Mutating a nanobody against a STAS domain-containing protein

The starting design is a nanobody (VHH) that lies across a helical face of its target, a STAS domain-containing protein from Alphaproteobacteria, with CDR3 reaching the loops beside it. The structures and binding outcomes described here all come from computation, with nothing measured.

Target sequence: MTVRLVDGVTIVLEGQCEIDDADPLLRHLLAAPHATVDWRLCQGAHTAIIQILLASKAVVHGLPDSIFLQRNVAPLVKKAQD

Starting nanobody: QVQLVESGGGLVQAGGSLRLSCAASGYTIDDNIMGWFRQAPGKEREGVAAMVSRIGLTLYADSVKGRFTISRDKGKNTVYLQMDSLKPEDTATYYCAALVYYSGGRRYAHWGQGTQVTVSS

Predicted starting complex, target first:
Amino acid sequence: MTVRLVDGVTIVLEGQCEIDDADPLLRHLLAAPHATVDWRLCQGAHTAIIQILLASKAVVHGLPDSIFLQRNVAPLVKKAQD
Amino acid sequence: QVQLVESGGGLVQAGGSLRLSCAASGYTIDDNIMGWFRQAPGKEREGVAAMVSRIGLTLYADSVKGRFTISRDKGKNTVYLQMDSLKPEDTATYYCAALVYYSGGRRYAHWGQGTQVTVSS
């Protein structure tokens, strides 16, 4: 699975997160609102995934496995959580 | 504090329509994520539709795509679920939920009490 809730405390993003992953991501954030998002294995993310992370002010762990996400998305996600 | 009040549920024949409403207080719907979930007896709660109101992003479960529409009225601070072409398998208690951000990095999910939708054959 590309989006998983682990132990009720961590949402793991792995591989290519596509539009169909947006629903499970939202569902996990609502079920575990204190969870951090571990995206160290995330190689790509549809715009919907990025917008959910920004809108939820998600607290992310690590850097994604994608230069594009590291350079263009991670700074925005970290700023939004403030 | 944050309160979500659902309405609009009821009994309807297959093929019919219902419109659910979720009025929010203590929370501005443009600030965060809202969604509709449902739970049928003996089943796990499942996501139906969600909206990131600030940017107008909407998402739907595959089982309801093309039949259900989530929308909002900013002036009434209310989120809607228009349910068309209803099927008996849509029978469930429907819940409105909001993911609310509080200072100090804390996020909380607030849930309404639910409204029953029953679709008869």
């Amino acid at each position: 699975m590309t989006v998983r809730l682990v132990d009720g405390v961590t949402i793991v993003l792995e591989g290519q997160c596509e539009i169909d992953d947006a629903d499970p991501l939202l569902r996990h954030l609502l079920a575990a609102p204190h969870a951090t998002v571990d995206w160290r294995l995330c190689q790509g993310a549809h715009t919907a995934i990025i917008q959910i992370l920004l809108a939820s002010k998600a607290v992310v762990h690590g850097l994604p496995d994608s230069i594009f996400l590291q350079r263009n998305v991670a700074p925005l996600v970290k700023k939004a959580q403030d | 504090q944050v309160q979500l009040v659902e309405s609009g549920g009821g009994l309807v024949q297959a093929g019919g329509s219902l419109r659910l409403s979720c009025a929010a207080s203590g929370y501005t719907i443009d600030d965060n994520i809202m969604g509709w979930f449902r739970q049928a007896p003996g089943k796990e709660r499942e996501g139906v539709a969600a909206m990131v109101s600030r940017i107008g992003l909407t998402l739907y479960a595959d089982s309801v795509k093309g039949r259900f529409t989530i929308s909002r009225d900013k002036g009434k601070n209310t989120v809607y679920l228009q349910m068309d072409s209803l099927k008996p398998e849509d029978t469930a208690t429907y819940y409105c939920a909001a993911l609310v951000y509080y200072s100090g990095g804390r996020r909380y999910a607030h849930w309404g009490q639910g409204t029953q939708v029953t679709v008869s054959s």

Numbering runs sequentially along each chain, without an antibody scheme. The binder's Ile33 (CDR1), Phe37 (framework) and Leu59 (CDR2) help cover a hydrophobic patch around target Leu26 and Leu30, while its CDR3 meets target Pro33, His34 and Lys57. Each design is made from, and compared with, the best so far, which I call the template. Mutations always refer to the binder.

Design 1 makes Y101V, R107N and Y108E in CDR3, for a large predicted gain. Tyr101 lay against target Lys57, and the compact valine reaches Ser56 as well. Arg107 hydrogen-bonded to the target backbone at Pro33, Ala35 and Lys57; asparagine bonds to the Ser56 backbone and, through its own main chain, to target His34. Glu108 gives up the tyrosine's contact with His34. Meanwhile, binder Ser103 gains hydrogen bonds to target Lys57 and Asp82, and binder Gly104 to Gln81. Smaller side chains may let the loop settle closer, though no one mutation can be credited. This becomes the template.

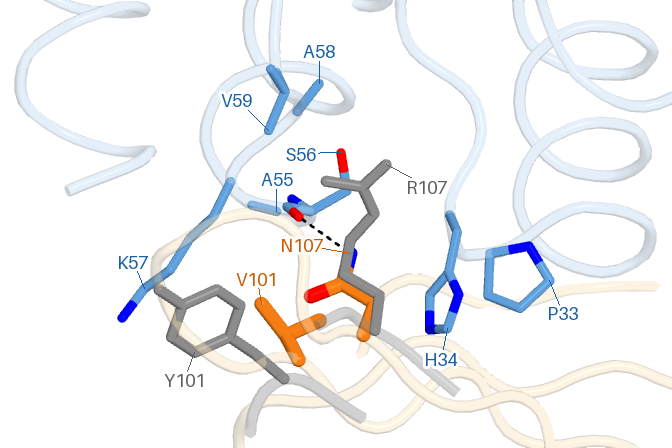
R107N and Y101V near target Pro33, His34, Ser56 and Lys57, with old side chains gray, new ones orange and target residues blue. In every panel, a dashed line is a polar contact in that particular model; the description keeps to bonds found in a majority of the models.

Design 2 tries I33M and V101S, and predicted affinity is much lower. Binder Ile33 rested on target Leu26 and Ser56, and Val101 on Ser56 and Lys57. The variant has no reliable docked structure, but trading branched hydrophobic side chains for a flexible methionine and a small polar serine could loosen both spots.

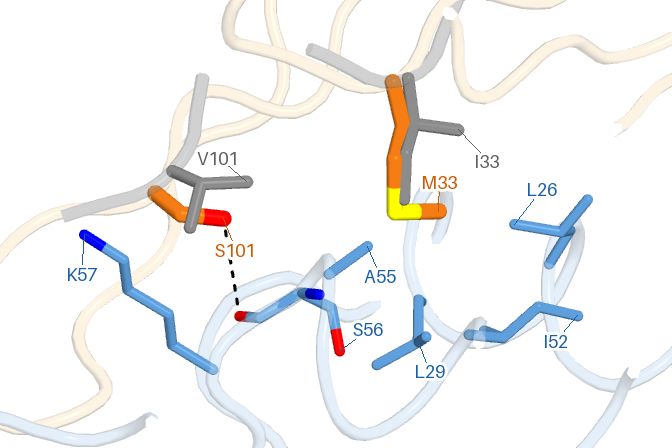
I33M and V101S beside target Leu26, Ser56 and Lys57.

With Y102L and G105P in CDR3, design 3 is expected to be a weaker binder. Both positions were marginal contacts, and now form backbone hydrogen bonds, Leu102 with target Lys57 and Pro105 with His34. Proline also meets target Val59. However, binder Ser103 loses its bonds, and Gly104 switches from target Gln81 to Lys57. Proline's rigidity may be forcing a less favorable loop shape.

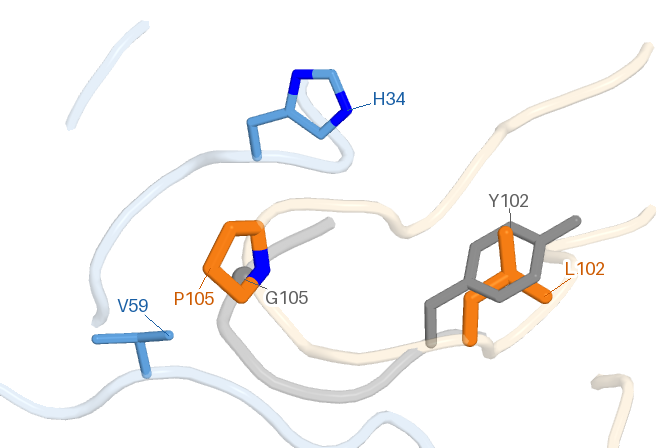
G105P and Y102L, with target His34 and Val59.

Design 4 carries S103N and E108V, which give a predicted loss. Asn103 keeps the serine's hydrogen bond to target Lys57 but lacks the one to the Asp82 backbone. Val108 only grazes target Pro33, as glutamate did, so a hydrophobic side chain finds little to bury there. The missing bond may contribute.

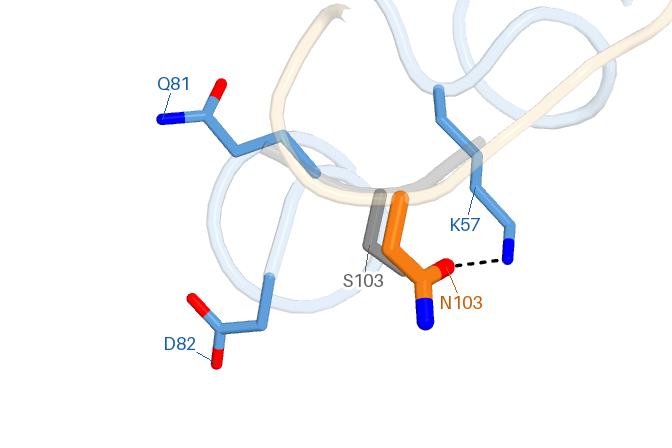
S103N next to target Lys57, Gln81 and Asp82.

For design 5, with L59Y, A97L and Y102V, predicted binding is sharply reduced. Binder Leu59 sat against target Ala22, Asp23 and Leu26, while Ala97 skimmed Leu30 and Tyr102 skimmed Lys57. The variant cannot be placed with confidence. Leucine might crowd position 97, or tyrosine's hydroxyl might fit poorly at 59, but these remain guesses.

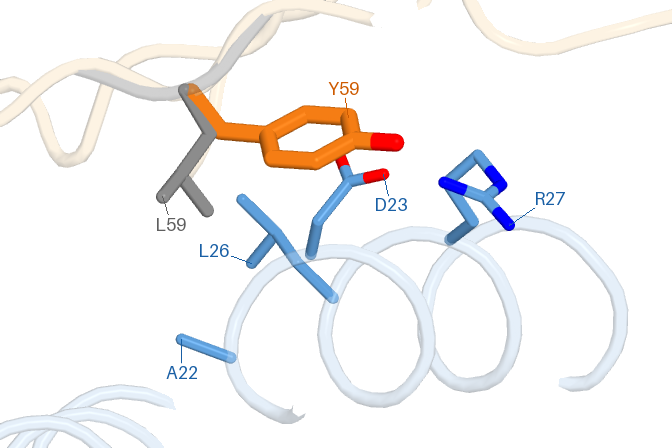
L59Y overlaid on the template's pose, near target Ala22, Asp23 and Leu26.

Design 6 introduces Y102D and S103K, and the predicted loss is large. No dependable pose emerges. Lysine at 103 replaces a serine that hydrogen-bonded to target Lys57, so like charges may repel. An aspartate at 102, where tyrosine only brushed that lysine, evidently does not rescue the pair.

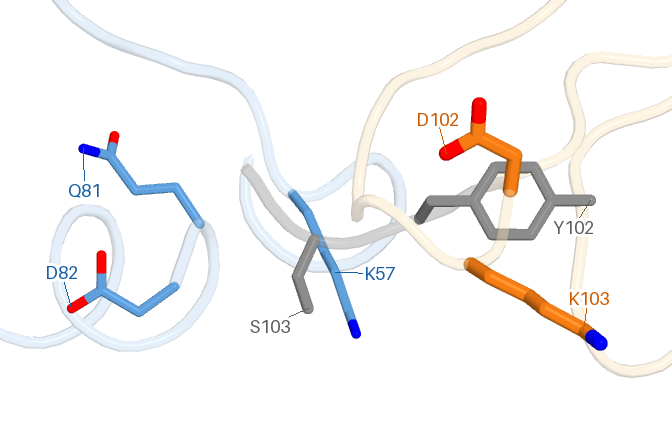
S103K and Y102D overlaid on the template's pose, by target Lys57, Gln81 and Asp82.

I33L and E108Y make design 7 a much weaker predicted binder. Its placement is uncertain too. Position 108 had little contact and simply regains its starting tyrosine. Leucine at 33 is as hydrophobic as isoleucine but branches further out, which may fit less well against target Leu26 and Ser56. Either change could be responsible.

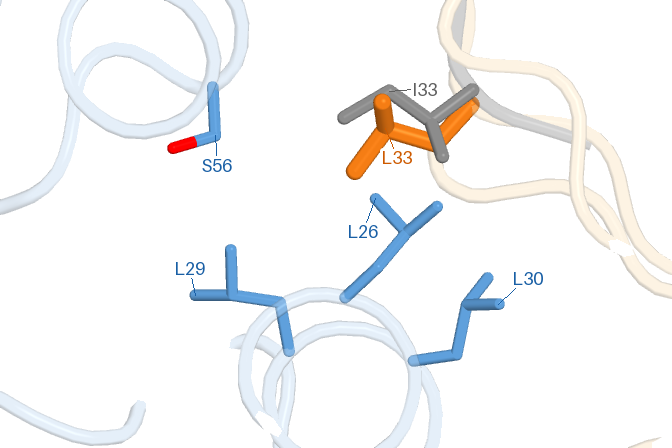
I33L overlaid on the template's pose, among target Leu26, Leu29, Leu30 and Ser56.

In design 8, I33V, V101D and G105S bring predicted affinity far down. No convincing complex forms in the model. Valine shortens the side chain facing target Leu26, aspartate puts a charge where Val101 made nonpolar contact with target Ser56 and Lys57, and serine restricts a flexible glycine position. Any of these could be costly.

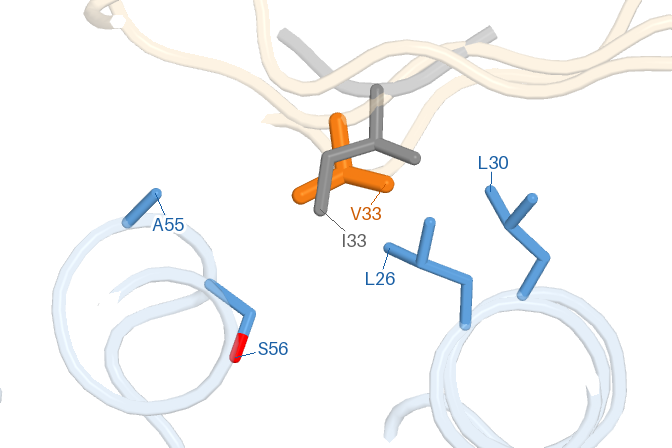
I33V with target Leu26, Leu30, Ala55 and Ser56.

Design 9 combines I33M, G104Q and N107G, and predicted binding is greatly reduced. Again the pose is unresolved. Besides altering the contact with target Leu26, it removes the Asn107 side chain that bonded to target Ser56 and enlarges Gly104, whose backbone paired with target Gln81. Every replacement of binder Ile33 has fared badly, though always alongside other mutations.

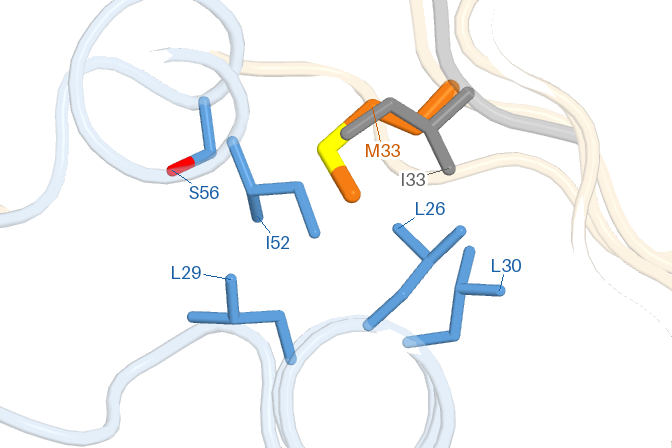
I33M among target Leu26, Leu30, Ile52 and Ser56.

Design 10 has Y102I and E108L, and predicted affinity is lower. Ile102 gains a backbone hydrogen bond to target Lys57, while Leu108 stays as peripheral to Pro33 as glutamate was. Binder Ser103 loses its bonds to target Lys57 and Asp82. The same exchange accompanied leucine in design 3, suggesting that an aliphatic residue at 102 shifts the loop unhelpfully.

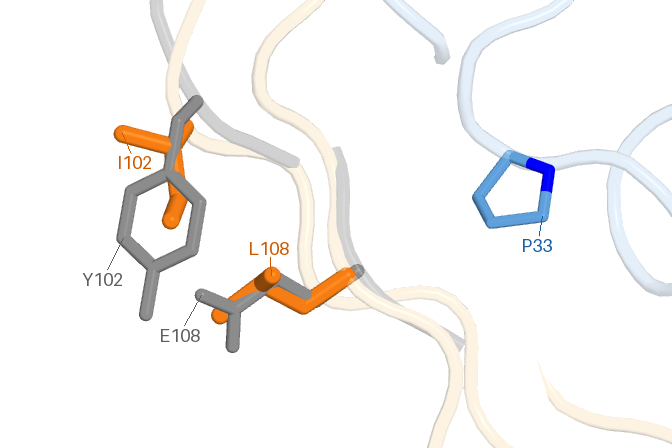
Y102I and E108L, with target Pro33.

Design 11 moves to CDR2 with V52I and I55V, and predicted binding is improved. Binder Val52 touched target Leu26, whereas the longer isoleucine meets target Ile52 and Ala55, a nonpolar surface suited to it. Shortening position 55 leaves only a faint contact with target Gln51. The new packing is the likelier source of the gain, although the mutations are not separated. Both enter the template.

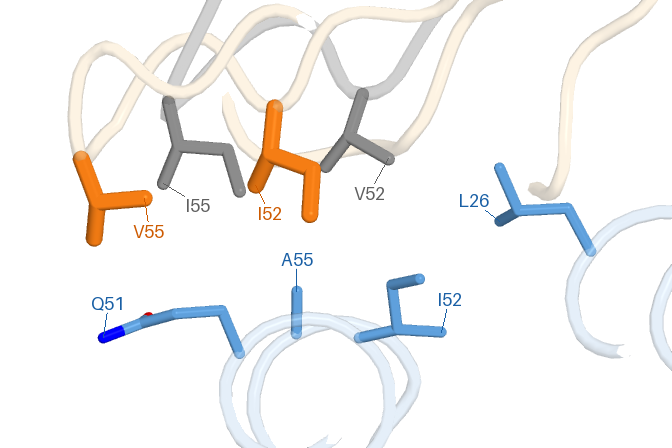
V52I and I55V facing target Leu26, Gln51, Ile52 and Ala55.

L59W and S103G, in design 12, yield a predicted gain. In the current template, binder Leu59 reaches only target Ala22; tryptophan's broad ring spans Ala22, Asp23, Leu26 and Ile52. Binder Phe37 also picks up target Leu26, and binder Ile52 picks up Gln51. Glycine gives up the serine's hydrogen bonds to target Lys57 and Asp82, so those are dispensable here, perhaps outweighed by better hydrophobic burial. This is the new template.

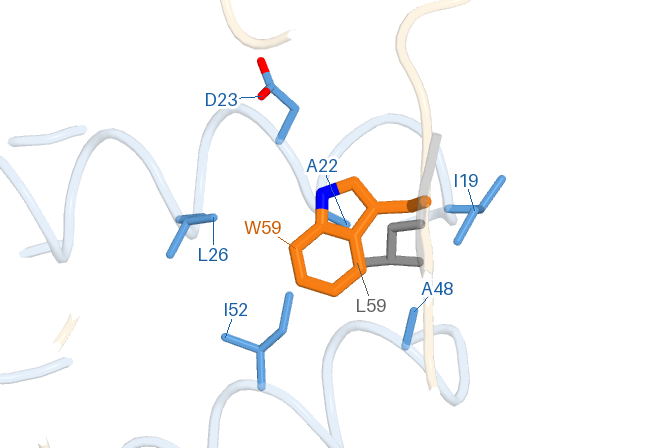
L59W over target Ala22, Asp23, Leu26 and Ile52.

Design 13, with V55T and V101Y, is expected to bind much more weakly. Thr55 adds a hydrogen bond to target Gln51, and Tyr101 adds one to the Gln81 backbone. Yet position 101 leaves target Ser56, binder Gly104 loses its bond to Gln81, and binder Trp59 comes off target Leu26. The bulky tyrosine may displace the binder, which would fit design 1.

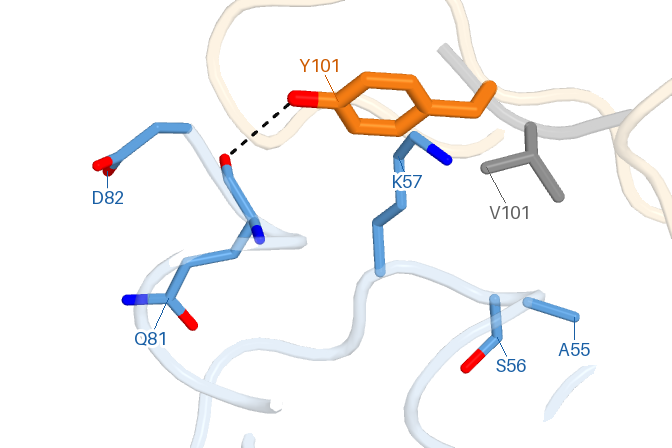
V101Y near target Ser56, Lys57 and Gln81.

Design 14 reverts two positions with I52V and W59L, at a predicted loss. Binder Val52 returns to target Leu26, leaving Gln51, Ile52 and Ala55, and binder Leu59 falls short of target Ile52. Binder Phe37 and Leu99 lose target Leu26 and Ser56, respectively. Since Val55 and Gly103 remain, this supports the larger side chains at 52 and 59 as a pair.

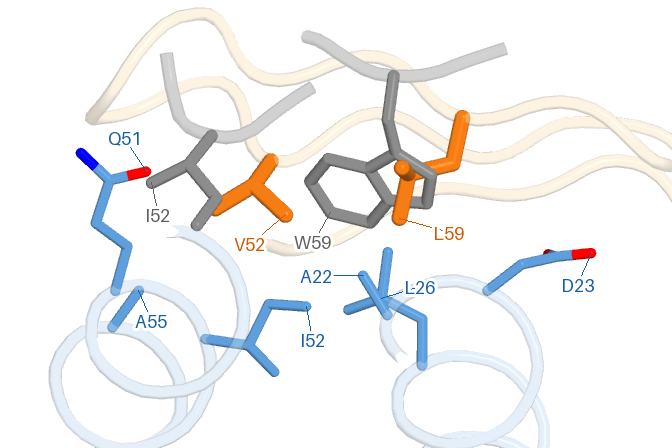
W59L and I52V with target Ala22, Leu26, Ile52 and Ala55.

With M34T, R54S and N107R, design 15 has far lower predicted affinity. Binder positions 34 (CDR1) and 54 (CDR2) make no lasting target contact before or after. Arg107 bonds extensively to the target backbone, at Pro33, Ala35, Ser56 and Lys57, but the His34 bond disappears and binder Phe37, Trp59 and Leu99 each lose some packing. Arginine's length may prop the interface open, or the other mutations may disturb the nanobody itself.

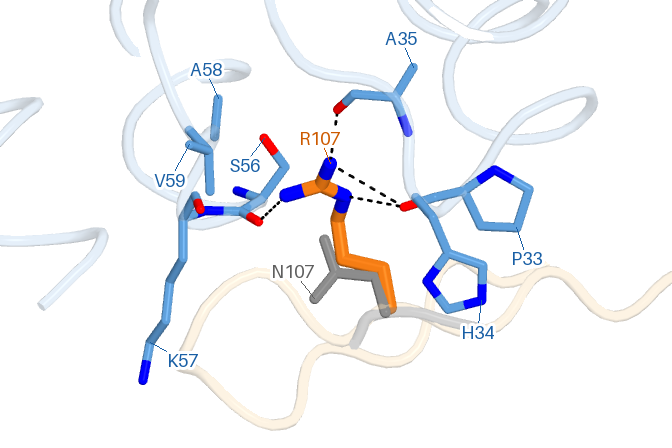
N107R beside target Pro33, His34, Ala35, Ser56 and Lys57.

Design 16 makes A98V and G105S in CDR3, and predicted binding is reduced. Val98 remains at the fringe of target Leu30, Ser105 gains a backbone hydrogen bond to target His34, and binder Leu99 adds target Pro33. These contacts do not explain the loss, though strain within the loop is possible.

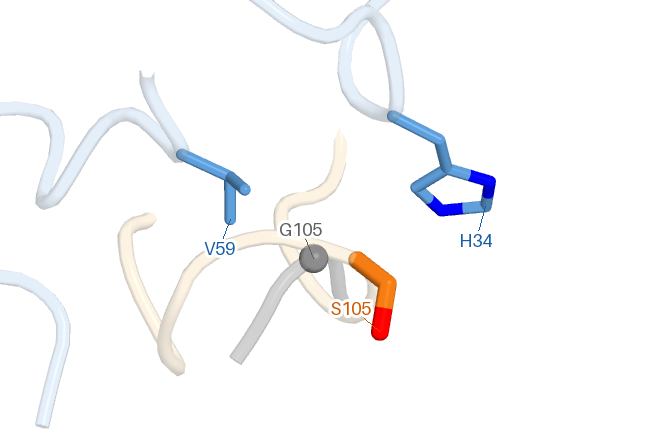
G105S near target His34 and Val59.

R106Y and N107T give design 17 a large predicted loss. There is no trustworthy pose to inspect. Binder Arg106 had only a glancing contact with target His34, whereas Asn107 linked the His34 and Ser56 regions. Threonine is polar too, but shorter and branched, and may be unable to make that link.

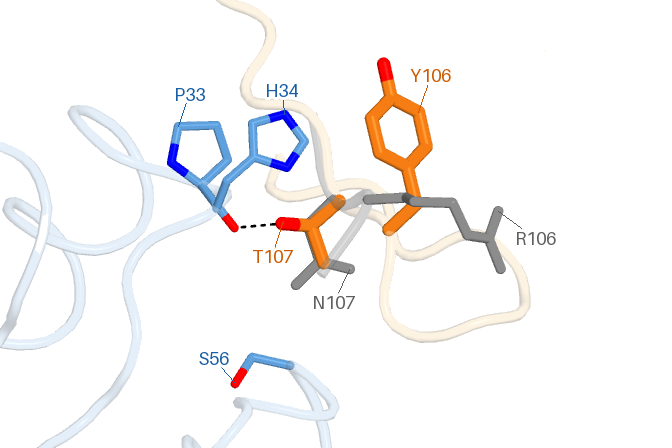
N107T and R106Y with target Pro33, His34 and Ser56.

Design 18, carrying L57N, L99F and G104T, is expected to be a far weaker binder. Polar Asn57 in CDR2 gives up leucine's packing against target Ala48 and Gln51. Phe99 trades target Leu30 for Pro33, and Thr104 loses the backbone bond to target Gln81. Binder Phe37, Trp59 and Asn107 also shed contacts, suggesting that the whole interface shifts.

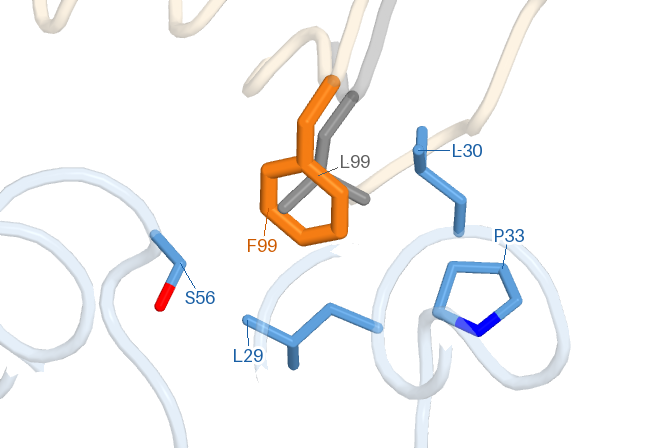
L99F among target Leu29, Leu30, Pro33 and Ser56.

The best overall is design 12, which carries V52I, I55V, L59W, Y101V, S103G, R107N and Y108E. Its interface is modelled with confidence, and its predicted affinity is far higher than the starting design's.

Final sequence: QVQLVESGGGLVQAGGSLRLSCAASGYTIDDNIMGWFRQAPGKEREGVAAMISRVGLTWYADSVKGRFTISRDKGKNTVYLQMDSLKPEDTATYYCAALVVYGGGRNEAHWGQGTQVTVSS

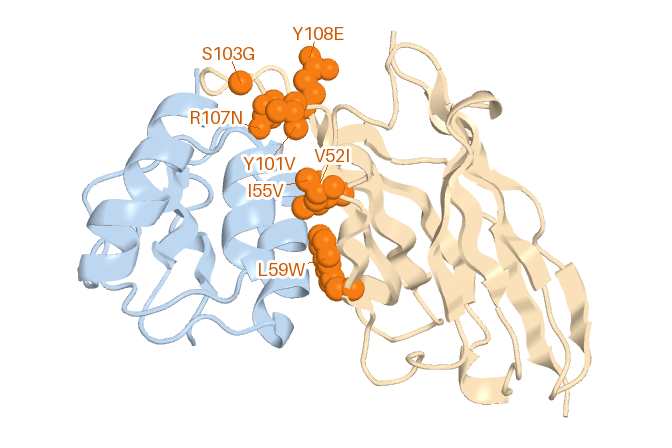
The whole final complex, target pale blue and binder pale orange, with side chains that differ from the start as orange spheres.

For this target, the predictions favor close hydrophobic coverage of the helical face. Binder Ile33, Phe37 and Trp59 surround target Leu26, while binder Ile52 and Leu57 extend the patch over target Ala48, Gln51, Ile52 and Ala55. Binder Phe37, Ala97, Leu99, Ala109 and Trp111 enclose target Leu30. The favored side chains are large at 52 and 59, with isoleucine retained at 33 and leucine at 57 and 99.

Along the target's loops, the predictions favor a compact CDR3: valine at 101 against target Ser56 and Lys57, asparagine at 107 bonding to target His34 and Ser56, and glycines at 103 to 105, with Gly104 pairing with target Gln81. They disfavor bulk at 101 or 107, lysine at 103 and aliphatic residues at 102, and show no reward for hydrophobic residues at 108, though all of this rests on combined mutations. Binder Asp62 still sits near the like-charged target Asp20, and changing it is untested. Above all, avoid adding hydrogen bonds at the expense of hydrophobic packing, a trade that repeatedly accompanies lower predicted affinity.